# Substitutions in a minibinder against VacJ

The binder covers a surface of VacJ, a protein from the Bacteroidota/Chlorobiota group, where helices and loops present aromatic and aliphatic side chains among several acidic ones.

Target sequence: MEEMEDELEYYEMLNRDAIVVKPKKPLFDWANSLTPDEDPVPESRRGKIYLIKEKDTEEAVDRWFRRNFDRIFTAELADWWLDENDWPEKRTFKLFSEWFDYEIYQLVLDMESEDILKD

Starting binder, 94 residues: MKEKYLLKINGKEVVANFEVVPISELPEYLKEAIEKGLLRKDRIPGKAAILTFEDEKGNEIVLLANPQMGTAVRLKVEDDKVVEAKKVFIELLN

The two are predicted to dock like this:
Amino acid sequence: MEEMEDELEYYEMLNRDAIVVKPKKPLFDWANSLTPDEDPVPESRRGKIYLIKEKDTEEAVDRWFRRNFDRIFTAELADWWLDENDWPEKRTFKLFSEWFDYEIYQLVLDMESEDILKD
Amino acid sequence: MKEKYLLKINGKEVVANFEVVPISELPEYLKEAIEKGLLRKDRIPGKAAILTFEDEKGNEIVLLANPQMGTAVRLKVEDDKVVEAKKVFIELLN
């Protein structure tokens, strides 16, 4: 006799790792320094999730991030300010870490059944 | 159709004209700003939310708005070109 099937929701794991990036005060200080005659942008902890190809270990994600953080840094700067001449020139990982908090997640579950659409 | 709304821009109250217009009907400099990715794709395909108001010095200020996310991009335009774009936070008021 077949067992009665339980209705367990099994959300599929994505083949992606996630890096959550949230701005810190230095980002807002920079943005506000560019328009000193305007009302300042208030600090906010709203951030972005950046998806990358999944890695075997958190150490592998960290290695990718240390090699590639500037792609995220420039994406953030472009979102805040158009003129690249006003962006920090020496964008080191230390500077990134001062301007942003980040968290790495390797368990990303999709609660929906439809495929993820891109743009 | 333009309507006037009370809103906060970076916490300061402003009365602005608000309209949702087809992107095809926008001035070229706004179309170019959208093509450069200065406006995240709107939930209404092919349309943009535009806020305009006059500042204290009489300058016209244009924002490409995303009201659902509470953000906008404030534009400075010179000679029909966008020369400055800055992210701002917005909050519509009653």

All structures here are computed, as is every verdict on whether binding rises, falls or holds. Each mutant is built on and compared with the current lead, initially the starting design. Residues belong to the binder unless marked as the target's.

## N10→Q, L38→F, F89→L

Loop residues N10 and L38 touch target P40–P42 and L82, respectively, while strand residue F89 sits against target F28, V41, P42, S44 and W80. The mutant is predicted to be strongly deleterious. No reliable complex emerges. Leucine may underfill the aromatic site, but the substitutions cannot be separated.

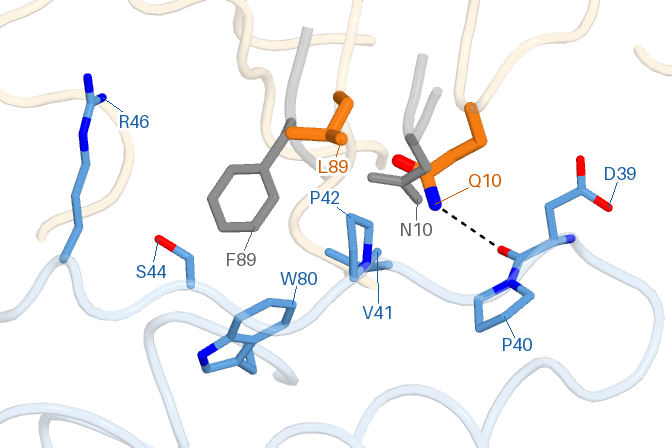
F89→L and N10→Q near target P40–P42 and W80, with old side chains gray, new ones orange and target residues blue. In every panel, a dashed line is a polar contact in that particular model; the text counts only contacts that most of the models share.

## R74→Y

R74, on a strand, forms a salt bridge with target E38. The calculation heavily disfavors tyrosine. The binder has no dependable placement, probably because a neutral ring cannot replace the charge pair.

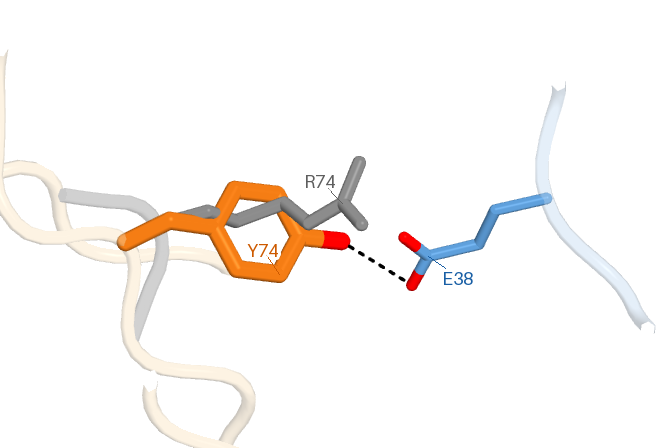
R74→Y beside target E38.

## E84→Q

Strand residue E84 rests on target W81, close to the like charge of target E38. Glutamine is predicted to be beneficial and enters the current lead. It keeps the tryptophan contact, and its neutral amide likely relieves repulsion.

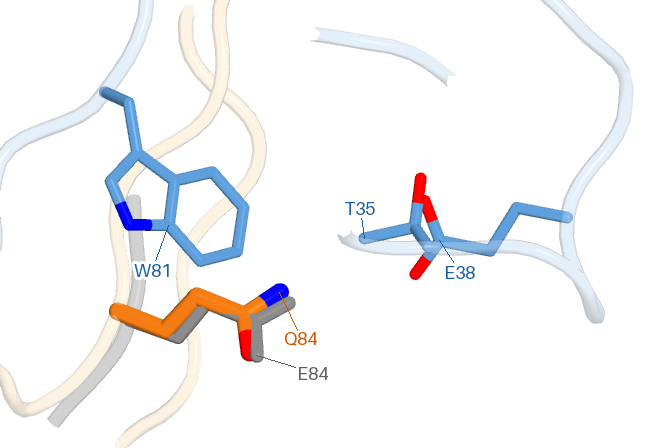
E84→Q with target T35, E38 and W81.

## N10→H, L38→F

N10 lies along target P40–P42, and L38 meets target L82. This pair is far inferior by the score. H10 loses target P40, F38 additionally reaches target A78, and R74 stops packing against target E38, which gains a salt bridge to K76. The rings may be too bulky here.

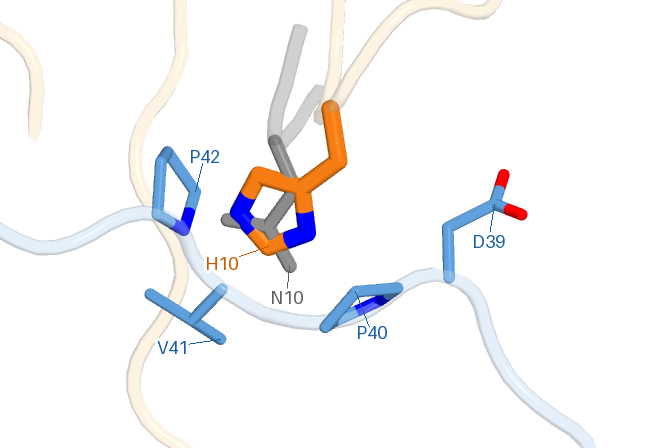
N10→H beside target D39–P42.

## E19→Y, D42→R, Q84→G

Strand residue E19 and loop residue D42 make no lasting target contact; Q84 touches target W81. The mutant is strongly disfavored by the calculation. R42 pairs with target D119, Y19 stays clear of the interface, and G84 loses the tryptophan. That loss may contribute, but is not tested alone.

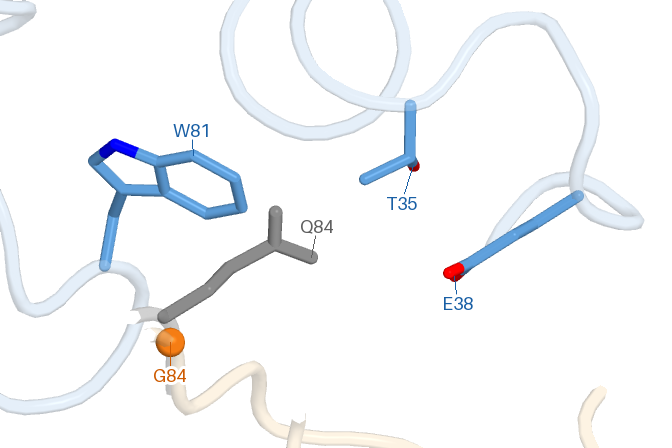
Q84→G with target T35, E38 and W81.

## K86→D

Strand residue K86 lies against target A31, T35 and W81, hydrogen bonding to T35 and the A31 backbone. Aspartate is predicted to be severely deleterious. The model finds no convincing arrangement, plausibly because a short acid can neither span this site nor donate those bonds.

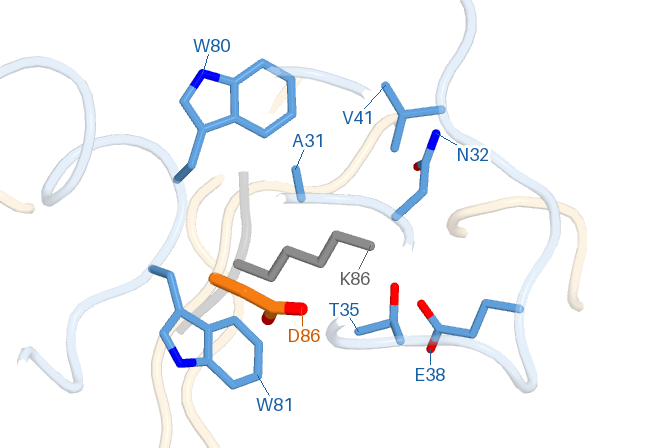
K86→D among target A31, T35, E38 and W81.

## G37→I, Q84→G

G37 sits in a loop without steady target contact, and Q84 leans on target W81. The result is much inferior by the score. Neither new residue engages the target. K36 reaches target L82, but A85 loses its backbone bond there and N10 leaves target P40. Replacing a loop glycine may distort the binder.

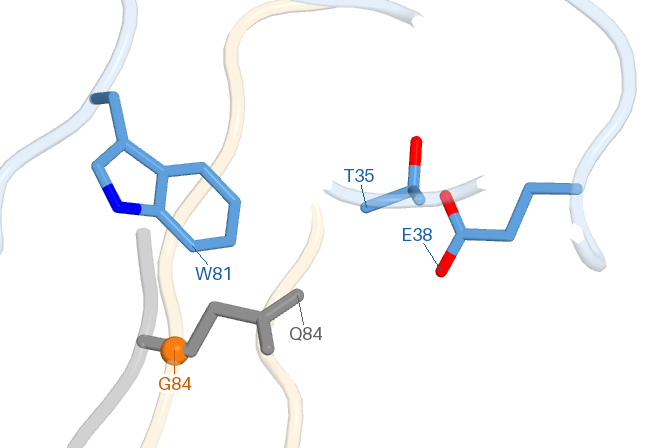
Q84→G near target T35, E38 and W81.

## N10→D, M69→S, A85→F

N10 contacts target P40–P42, loop residue M69 bonds through its backbone to target R46, and strand residue A85 pairs backbones with target L82. The calculation strongly disfavors the combination. F85 spreads over target W80–L82, but both backbone bonds vanish, D10 loses target P40 and F89 loses target P42. The added bulk may disrupt backbone pairing.

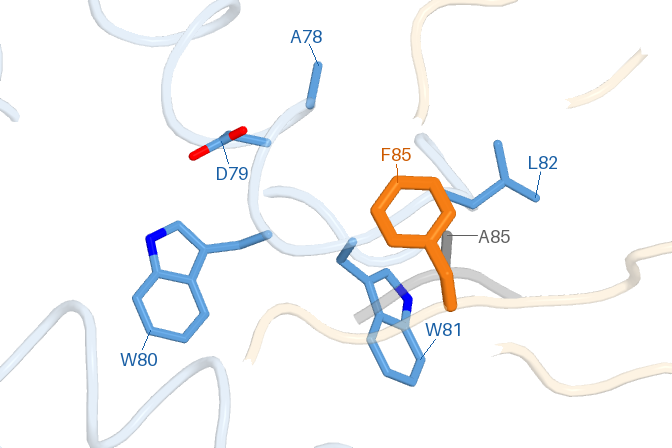
A85→F against target W80, W81 and L82.

## L75→Y, F89→K

Strand residue L75 has no regular target contact, whereas F89 nestles by target F28 and W80. A large deleterious effect is predicted. No trustworthy pose results. Lysine likely suits this hydrophobic site poorly, though Y75 could also disturb the fold.

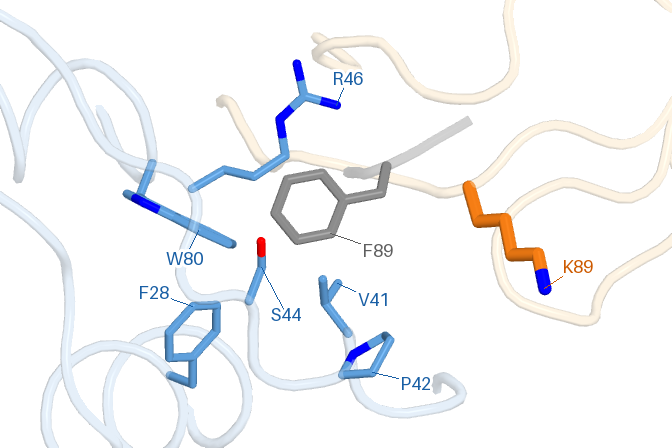
F89→K among target F28, V41, P42 and W80.

## K12→P, G70→P, Q84→M

These strand positions supply a salt bridge to target D39 (K12), a glancing contact with target R46 (G70) and packing on target W81 (Q84). By the score, the mutant is far inferior. All still touch those partners, but the K12 bridge and the M69 backbone bond disappear. Proline, lacking an amide hydrogen, probably unsettles the strands.

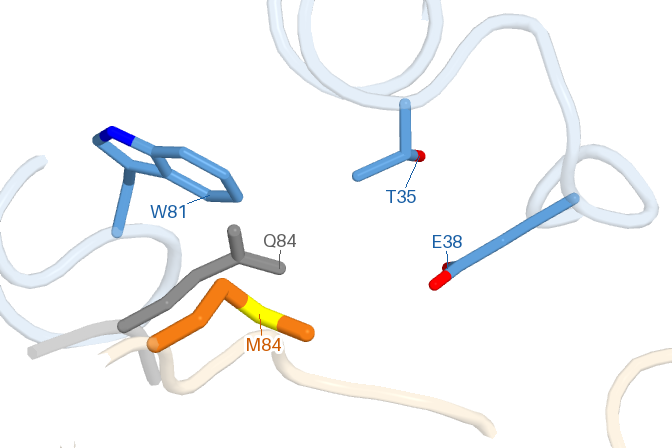
Q84→M with target T35, E38 and W81.

## L38→I, K86→P, K87→G

L38 touches target L82, and K86 bonds to target A31 and T35. Strand residue K87, though near target K48, bridges to target D79 and pairs backbones with target W80. The mutant is heavily disfavored by the calculation. Its placement is uncertain; proline and glycine remove the lysines' interactions and likely destabilize the strand.

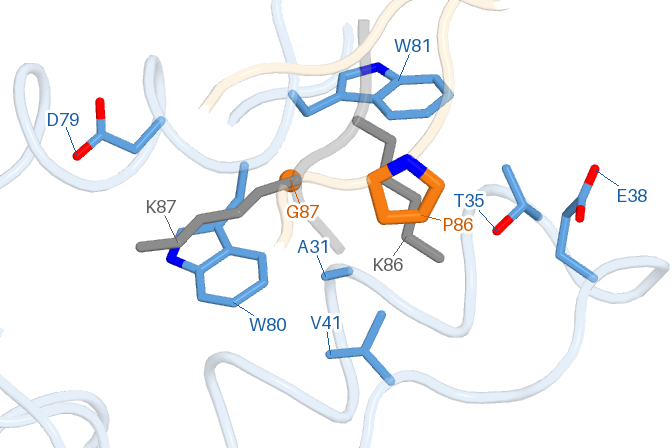
K86→P and K87→G near target T35, D79, W80 and W81.

## G70→M, Q84→M, K87→L

G70 grazes target R46, Q84 touches target W81, and K87 engages target D79 and W80. These substitutions are predicted to be highly deleterious. No credible complex forms. Leucine cannot pair with an aspartate, which is one possible cause.

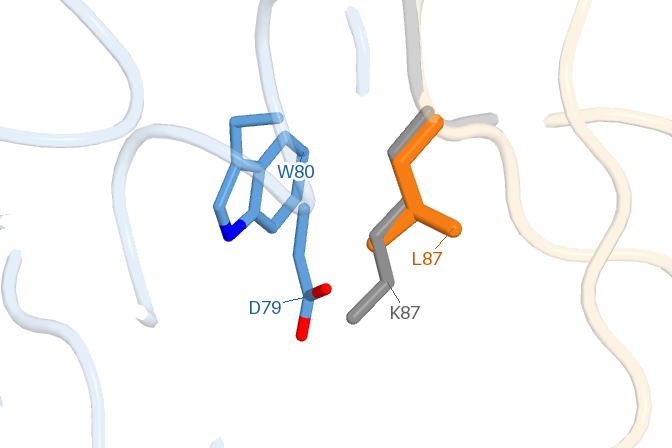
K87→L beside target D79 and W80.

## M69→Y, V73→K

M69 makes a backbone hydrogen bond to target R46; strand residue V73 has no stable target contact. The calculation favors this mutant, which becomes the current lead. Y69 retains the bond, and K73 reaches target D79 with a salt bridge and a hydrogen bond to its backbone. Q84 also bonds to the backbone of target L82 and D83, while A85 stops packing on target L82. The new charge pair is a likely, though not isolated, source of the gain.

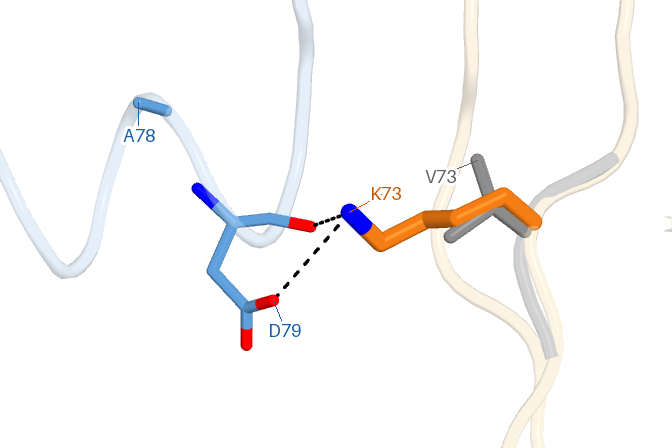
V73→K beside target A78 and D79.

## I34→P, Q84→A, K87→G

I34 sits in a helix without steady target contact, Q84 touches target W81–D83, and K87 bridges to target D79. The mutant proves far inferior by the score. A84 keeps only target W81, and G87 only its backbone bond to target W80. K73 also loses its salt bridge, and Y69 its bond to target R46. Leaving target D79 unpaired probably hurts, as may a helical proline.

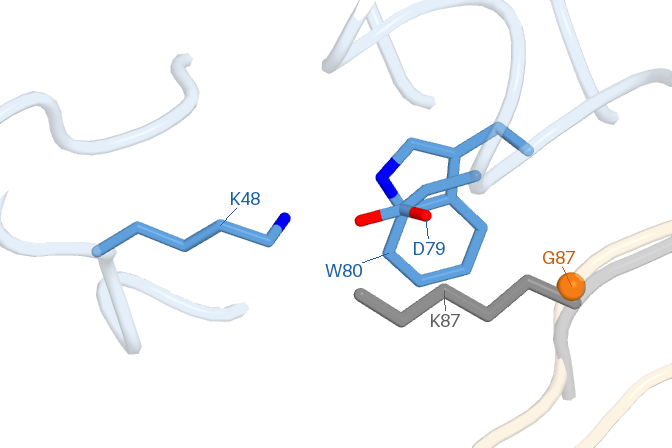
K87→G with target K48, D79 and W80.

## L38→I, V77→L, V88→D

L38 contacts target L82; strand residues V77 and V88 have no persistent partners on the target. The set is predicted to be neutral, so the current lead stays. I38 preserves the contact, L77 makes none, and D88 brushes target V41. A new G70 backbone bond to target R46 may offset lost packing by K12 and R74.

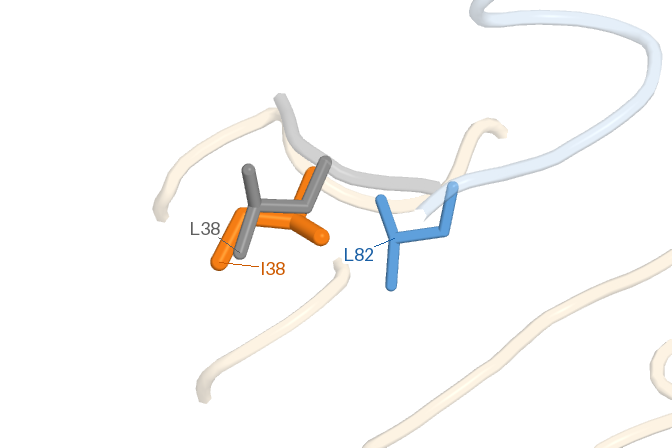
L38→I against target L82.

## L38→I, R40→K, Q84→G

L38 meets target L82, loop residue R40 skims target D119, and Q84 contacts target W81–D83. This mutant is superior by the score, and all three substitutions join the current lead. I38 holds target L82, K40 has no steady contact, and G84 only grazes target L82, against which A85 packs again. The contacts do not clearly explain the gain. Evidently glycine is tolerated here, so its earlier poor showings may reflect the accompanying substitutions or background.

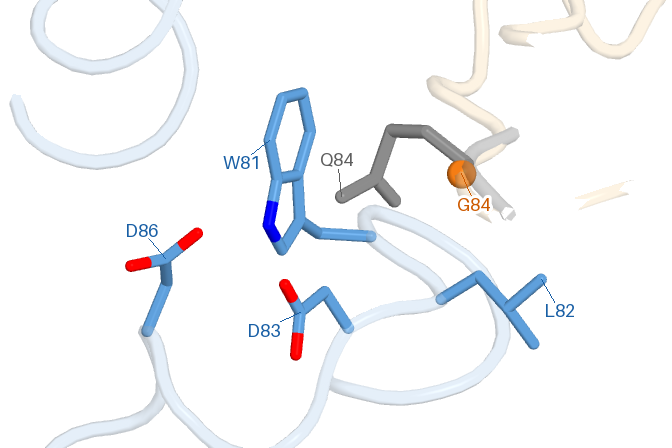
Q84→G near target W81, L82 and D83.

## I38→V, R43→Y, G84→E

I38 packs against target L82, G84 scarcely reaches it, and loop residue R43 bridges to target D119. The calculation disfavors the mutant. V38 makes only marginal contact, Y43 loses the bridge, and E84 regains target W81 but sits near target E38. N10 also loses a bond to the target D39 backbone. Renewed repulsion would fit the earlier result at position 84, though each substitution could contribute.

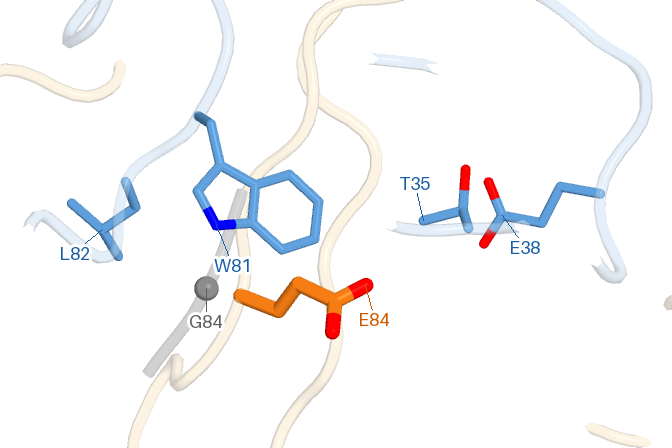
G84→E with target E38, W81 and L82.

## V83→Y

Strand residue V83 lightly touches target L82 and D83. Tyrosine is predicted to be strongly deleterious. It merely brushes target D83. So small a contact change explains little; the ring may instead disturb the binder's own packing.

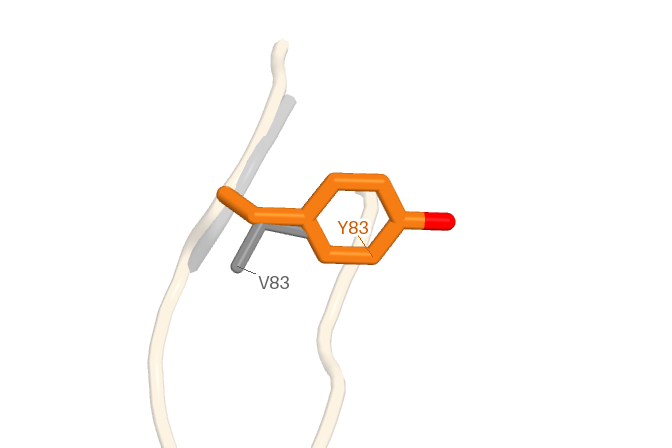
V83→Y, with no target residue close enough to draw.

## What the predictions favor against VacJ

The best design carries L38→I, R40→K, M69→Y, V73→K and E84→G. It is far superior to the start by the score, and its interface is modelled with confidence.

Final binder: MKEKYLLKINGKEVVANFEVVPISELPEYLKEAIEKGILKKDRIPGKAAILTFEDEKGNEIVLLANPQYGTAKRLKVEDDKVVGAKKVFIELLN

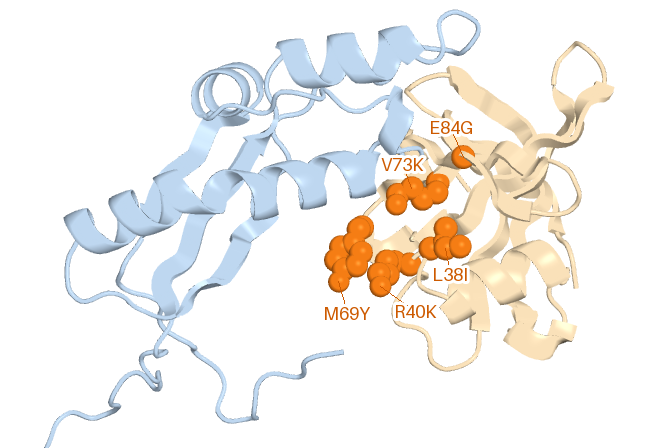
The final complex, with the target pale blue, the binder pale orange and side chains that differ from the start as orange spheres.

The predictions favor a strand that pairs with the target backbone, through A85 to target L82 and K87 to target W80, with aromatic F89 against target F28, V41, P42 and W80. Around it they favor basic side chains facing the target's acids: R74 at target E38, K73 and K87 at target D79, K12 at target D39, and R43 at target D119. K86 supplies reach and hydrogen bond donors for target A31 and T35. Single substitutions support R74 and K86 directly; evidence for the others comes from contacts and combined mutants.

The better designs also keep asparagine at 10 along target P40–P42, leucine or isoleucine at 38 against target L82, and a backbone bond from position 69 to target R46. The calculations argue against acids at 84 or 86 and tyrosine at 74 or 83. Less directly, they argue against rings at 10, 38 or 85, and prolines in the binder's strands or helix.